Biochemist: A lysine sits midway along the target's first helix, between a pair of leucines and a run of polar residues. The protein is a GAF domain-containing protein from Bacillaceae, possibly just one domain of it.

Its sequence is: MAFELEILKELETLRQETDCNFVGIALQGKANSEVQWKYAAGNRNEKYKKIAVRYGKGIAGKVISSGQPLMVMDFPHQIKGKSVDYPIMLAEQLVTSFAVPLCADGAIKGVVLVGYRSNQSISDKKQELVKNIVSAWEKQFSSIFKGRRESV

The starting 89-residue minibinder is: NYVSDKDFEKFFKSFQKDFPRFFRLAVRRAEAGGNLDNFKDFIRSTEKLFAQFFKQNLSKKQKKQLKKLQKKFMKEMKKQLKKLEKLFQ

Predicted complex (target, then binder):
């Protein structure tokens, strides 16, 4: 309970530090390997909660499978694949985003995304800031990021 | 399960420390941009953030403390908005 207050505050901290429009945390479920957006700041509505992608699919699935950050610029024009393959960008009307892997239980189980509703570059300093903050969150919020087993 | 008073107090002190920094950043961005859109967005995001906090399972006492803080921050932000409006007219 107290961790959720703190994570909501920290999402806003990241949003303010990066001067972005949207920050989200997606977590991979244990039972079905689906990746769902669990926490957000700056969201336009609650649609992000309804997004589920499979391992290797969408921004979240690709970051989890590759273990590498993913930059999207000038969405939907400069992308690999089709715009429908990027549901978070559509749901939140994002044009530029930077997503980094989030580790839990010694494995990459989630993603943190910062997103802008305008076309802009994300400096190397800002990318490093995001990576450093996410690294701190892995320790601070590890119990939340482990997730809960789905009911059978 | 309600948030414990100990955990709430830790969060509450932390947020009170962070908000002045968010506020300064928002003012600086509005001044640099020469328009009110970023600061109005900060007000809306702060309202939404408090709404999310109030969705947590808080005791009556904890809710009362948080509502006092919300009123204080809203008053400060509205006062600053008027100052920025005068600056940009």

Structural biologist: That lysine is Lys9, and two binder helices lie against its helix. Every structure and binding effect we discuss is computed rather than measured.

Biochemist: Binder Arg21, in helix 1, forms a salt bridge with target Glu17. Is binding preserved in R21Y?

Structural biologist: No, it's predicted to fall sharply. Tyrosine only grazes Glu17, and losing the charge pair is the likely cost.

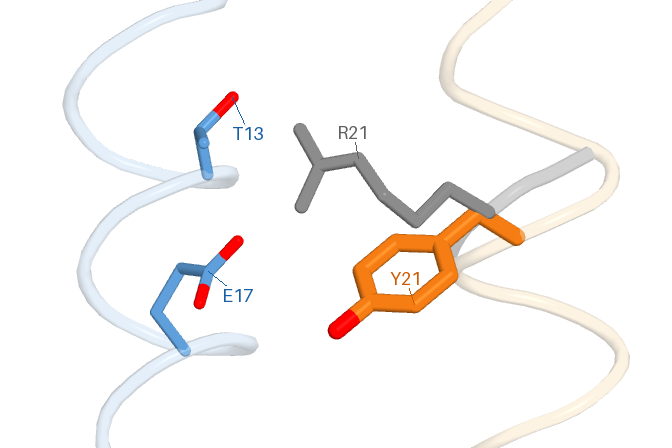
R21Y near target Thr13 and Glu17, with the old side chain gray, the new one orange and target residues blue. Each close-up shows one of several predicted models, with close polar atoms joined by dashes; only those that persist from model to model count as bonds in the text.

Biochemist: Binder Asp18 pairs with target Lys9 but sits near Glu10. In helix 2, Phe42 rests on target Gln16, and Lys48 hydrogen-bonds to the Asn43 backbone. How would you describe the impact of D18E/F42W/K48G?

Structural biologist: Negligible, by prediction. Glutamate keeps the bridge without crowding Glu10, tryptophan makes only glancing contacts, and glycine loses touch. Binder Asp41 gains target Asn21 and Arg117 as partners, so gains and losses may cancel.

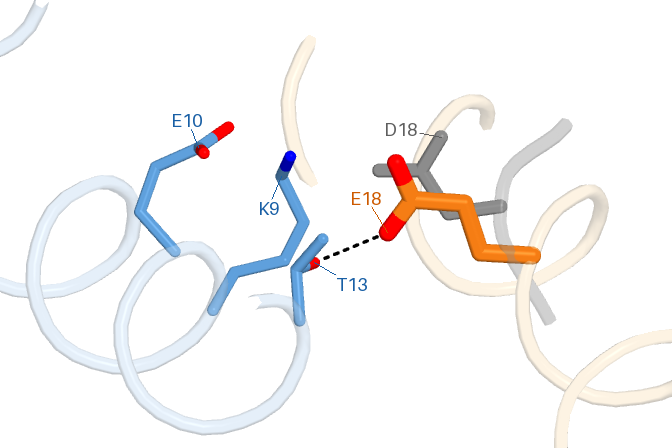
D18E with target Lys9, Glu10 and Thr13.

Biochemist: Leu58, in a binder loop, just brushes target Leu5. What is the expected outcome of L58F?

Structural biologist: Probably much weaker binding. The ring does reach Leu5, but binder Val3 loses target Ala2 and binder Phe15 loses Lys9. The bulk may displace its neighbors.

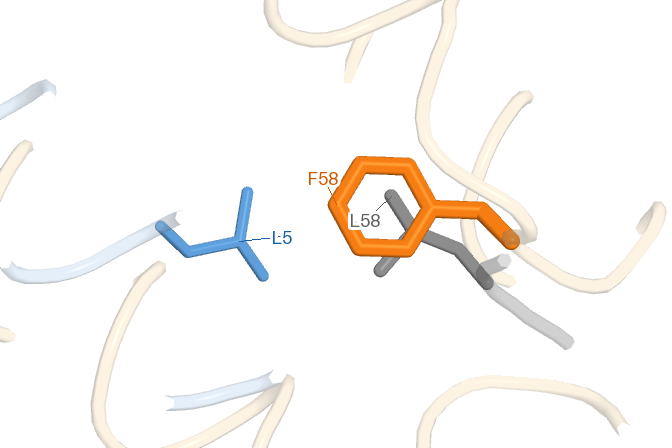
L58F beside target Leu5.

Biochemist: Leu49, in binder helix 2, lies against target Leu8 and Glu12. Does binding survive L49Y?

Structural biologist: It's predicted to be greatly reduced. The mutant has no reliably modelled placement, so I can't describe new contacts. Tyrosine may be too large for this spot.

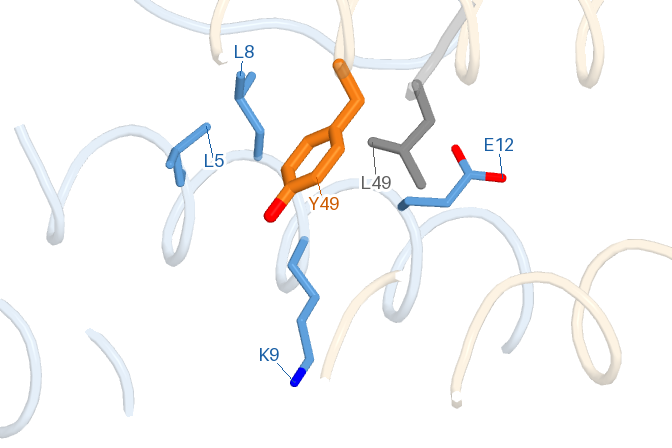
L49Y with target Leu5, Leu8, Lys9 and Glu12.

Biochemist: Gln52, on the same helix, touches target Leu8 and hydrogen-bonds to the Ala40 backbone. What impact does Q52K have?

Structural biologist: Positive, the prediction says, and this mutant becomes the incumbent, the best design so far. Lysine keeps both contacts and adds a hydrogen bond to target Asn43. Its long chain plausibly covers Leu8 while the amine reaches polar partners beyond.

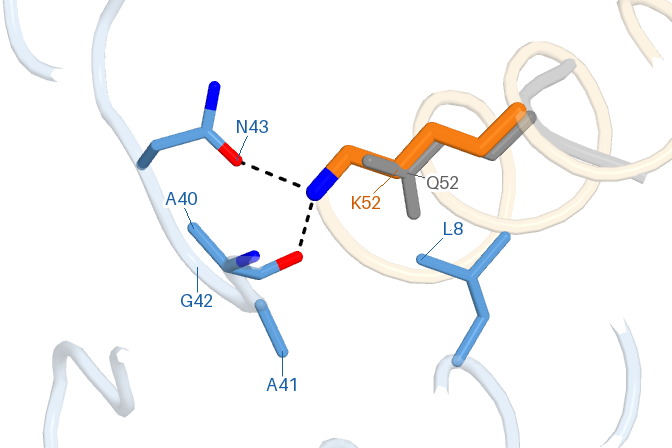
Q52K with target Leu8, Ala40 and Asn43.

Biochemist: Back to binder Arg21 and its bridge to Glu17. What do you expect of R21W?

Structural biologist: Greatly diminished binding, in the model. Tryptophan lies against Glu17, and binder Lys48 gains a hydrogen bond to the target's Arg44 backbone. Still, neither aromatic replacement supplies a positive charge, which probably explains both losses.

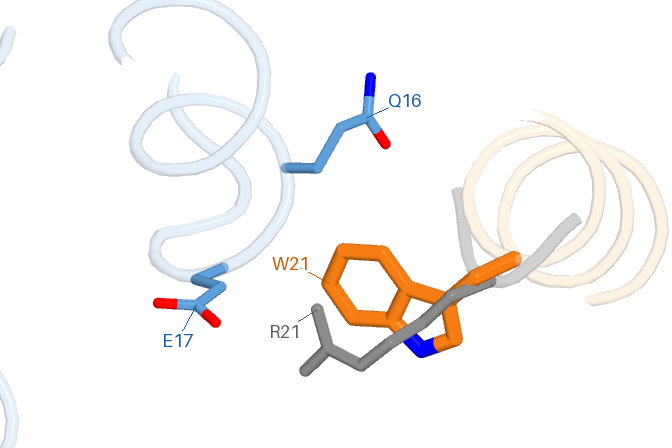
R21W near target Gln16 and Glu17.

Biochemist: Binder Phe42 rests on target Gln16. Is binding preserved with F42M?

Structural biologist: No, it's predicted to drop. Methionine scarcely meets Gln16, and binder Arg29 loses a hydrogen bond to that residue. New polar contacts to target Glu12 and Arg15 apparently don't compensate for the looser fit.

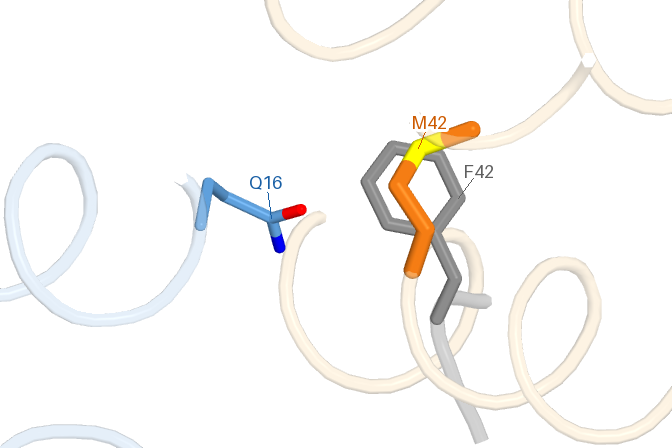
F42M beside target Gln16.

Biochemist: Gln56, in the loop after binder helix 2, contacts target Leu5. How would you describe the effect of Q56V?

Structural biologist: Favorable, as computed, so it joins Q52K in the incumbent. Valine touches both Leu5 and target Glu4, though binder Ser14 loses Lys9. A compact nonpolar group probably suits the leucine better than an amide does.

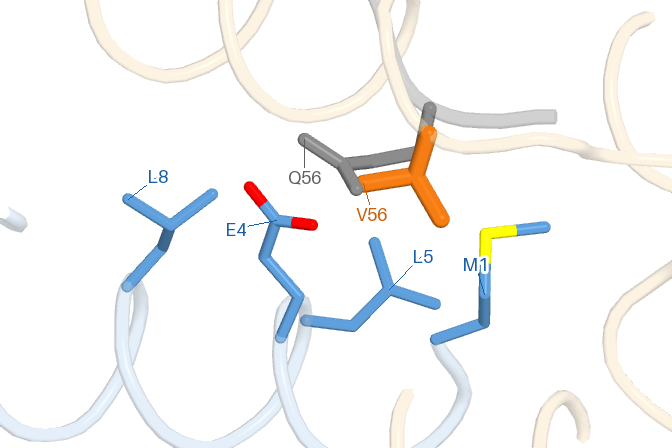
Q56V with target Met1, Glu4, Leu5 and Leu8.

Biochemist: Phe15, in binder helix 1, leans on target Lys9. What is the expected outcome of F15L?

Structural biologist: Probably unchanged binding, so the incumbent stays. Leucine keeps the contact, and binder Ser14 touches Lys9 again. Covering the lysine's hydrocarbon stem doesn't seem to require a ring.

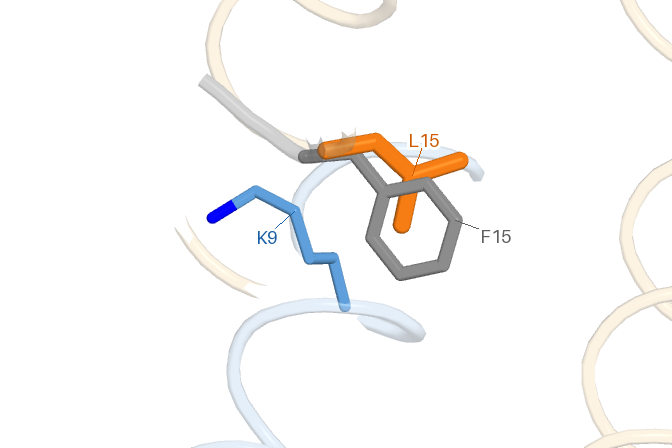
F15L beside target Lys9.

Biochemist: Binder Phe22 spans target Glu12, Thr13 and Gln16, while Ser45 hydrogen-bonds to target Arg15. With that same change at Phe15, is binding preserved in F15L/F22L/S45G?

Structural biologist: Preserved and improved, by prediction, and all three carry forward. Leu15 stays on Lys9, Leu22 keeps only Thr13, and Gly45 skims Glu12 and Arg15. Binder Phe11 and Ser14 gain target Glu6, while Arg29 gains a hydrogen bond to the Glu17 backbone but loses one to Gln16 and its salt bridge with Asp19. Smaller side chains may let the helices settle differently. F15L alone is neutral, but I can't credit any single replacement.

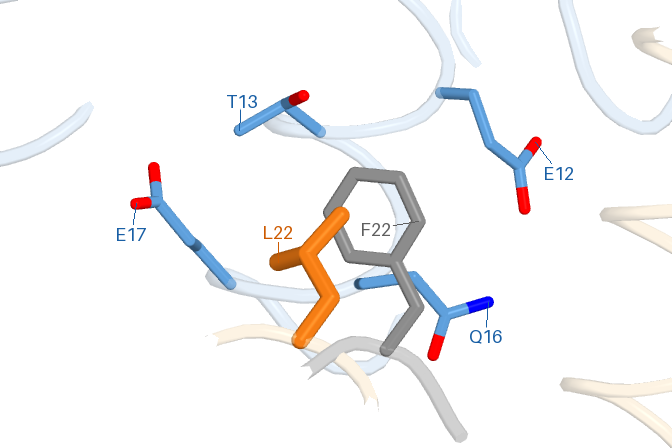
F22L with target Glu12, Thr13, Gln16 and Glu17.

Biochemist: Binder Arg29 now hydrogen-bonds to the backbones of target Gln16 and Glu17 and touches Asp19. What is the impact of R29L?

Structural biologist: Negative, in the prediction. Leucine makes no lasting target contact. It presumably lacks the reach and hydrogen-bond donors to engage the carbonyls at this helix end.

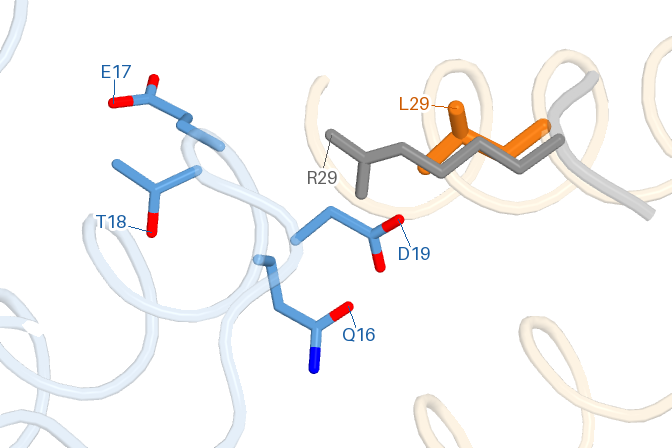
R29L near target Gln16, Glu17, Thr18 and Asp19.

Biochemist: Binder Phe42 still sits on Gln16. What do you expect from F42L?

Structural biologist: Probably much the same binding, and it isn't retained. Leucine holds Gln16, which binder Leu22 and Asp41 now also contact. Its branched shape may fit better than methionine, though the surrounding binder differs between those mutants.

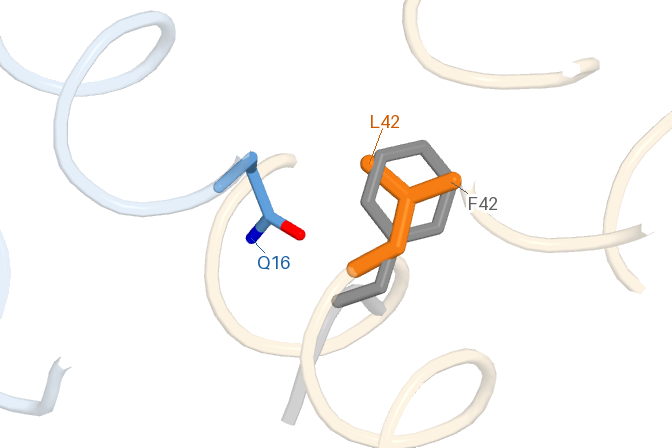
F42L beside target Gln16.

Biochemist: Binder Phe8 grazes target Leu5, Asp18 bridges to Lys9, and Phe53 in helix 2 covers Leu5, Leu8 and Lys9. Does F8M/D18S/F53W preserve binding?

Structural biologist: Yes, essentially, in the model, so the incumbent stands. Methionine settles onto Leu5, and tryptophan keeps all three contacts while hydrogen-bonding to the Leu5 backbone. Serine gives up the salt bridge, but binder Ser14 hydrogen-bonds to Lys9. These gains could be masking a cost.

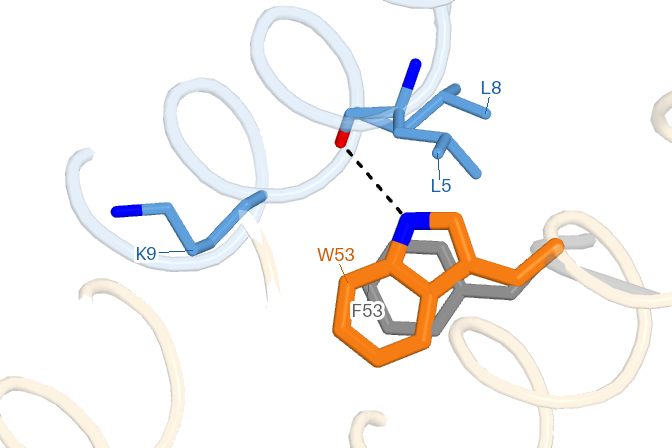
F53W with target Leu5, Leu8 and Lys9.

Biochemist: Binder Pro20 has no persistent target contact, Asn38 in helix 2 hydrogen-bonds to target Asp19, and Phe53 covers that same patch. What is the impact of P20Q/N38K/F53L?

Structural biologist: Negligible, as computed, and none is kept. Gln20 stays out of contact, Lys38 forms a salt bridge with Asp19, and Leu53 holds target Leu5 and Leu8 but loses Lys9. Position 53 seems to tolerate different hydrophobic sizes, at least in these combinations.

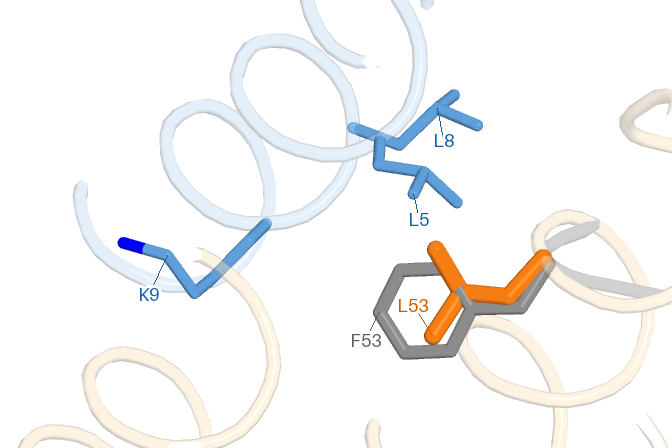
F53L with target Leu5, Leu8 and Lys9.

Biochemist: What is the expected outcome of N38K alone, replacing that hydrogen bond to Asp19?

Structural biologist: Probably unchanged binding, leaving the incumbent in place. Binder Lys38 and Arg29 both form salt bridges with Asp19. Perhaps the cost of shedding water offsets the added attraction.

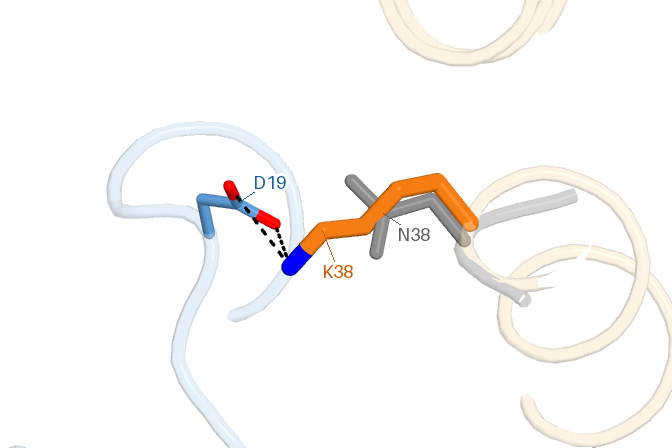
N38K beside target Asp19.

Biochemist: Binder Lys52 lies on target Leu8 and hydrogen-bonds to Asn43 and the Ala40 backbone. Is binding preserved in K52F?

Structural biologist: No, it's predicted to weaken. The ring keeps Leu8 but loses both hydrogen bonds, and binder Val56 loses target Glu4. Glutamine, lysine and phenylalanine all touch Leu8, so the polar tip likely makes the difference.

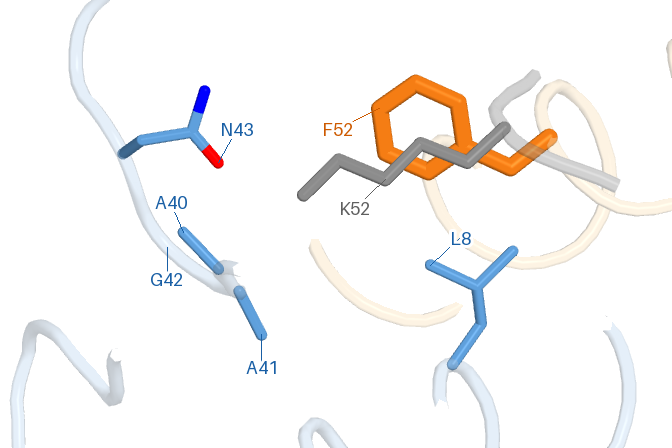
K52F with target Leu8, Ala40 and Asn43.

Biochemist: Which design comes out best overall?

Structural biologist: The one carrying F15L/F22L/S45G/Q52K/Q56V. Its interface is confidently modelled, and it is predicted to bind far better than the start.

Its sequence is: NYVSDKDFEKFFKSLQKDFPRLFRLAVRRAEAGGNLDNFKDFIRGTEKLFAKFFKVNLSKKQKKQLKKLQKKFMKEMKKQLKKLEKLFQ

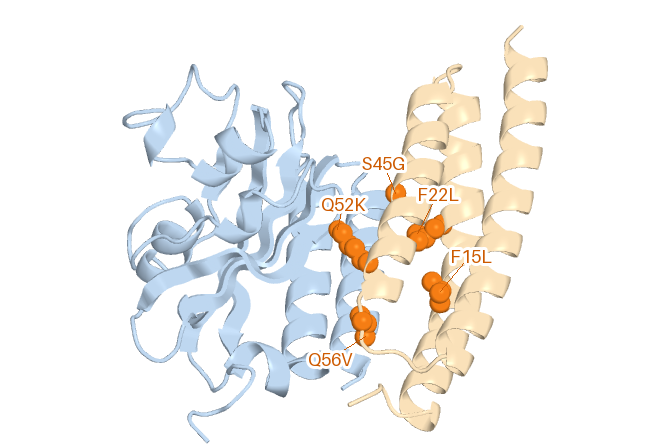
The final complex, with the target pale blue, the binder pale orange and side chains that differ from the start as orange spheres.

Biochemist: So what does this target want from a binder?

Structural biologist: The predictions favor nonpolar cover for target Leu5, Leu8 and the stem of Lys9, supplied by binder Val3, Phe11, Leu15, Leu49, Phe53 and Val56. Around that, they favor long, positively charged side chains: Arg21 for target Glu17, Arg29 for the backbone at the helix end, and Lys52 for Ala40 and Asn43. Position 42 suits phenylalanine or leucine against Gln16, and smaller residues at 15, 22 and 45 are favored as a set.

They argue against aromatic replacements at 21, 49, 52 and 58, leucine at 29 and methionine at 42. Extra salt bridges to target Asp19 bring no predicted gain.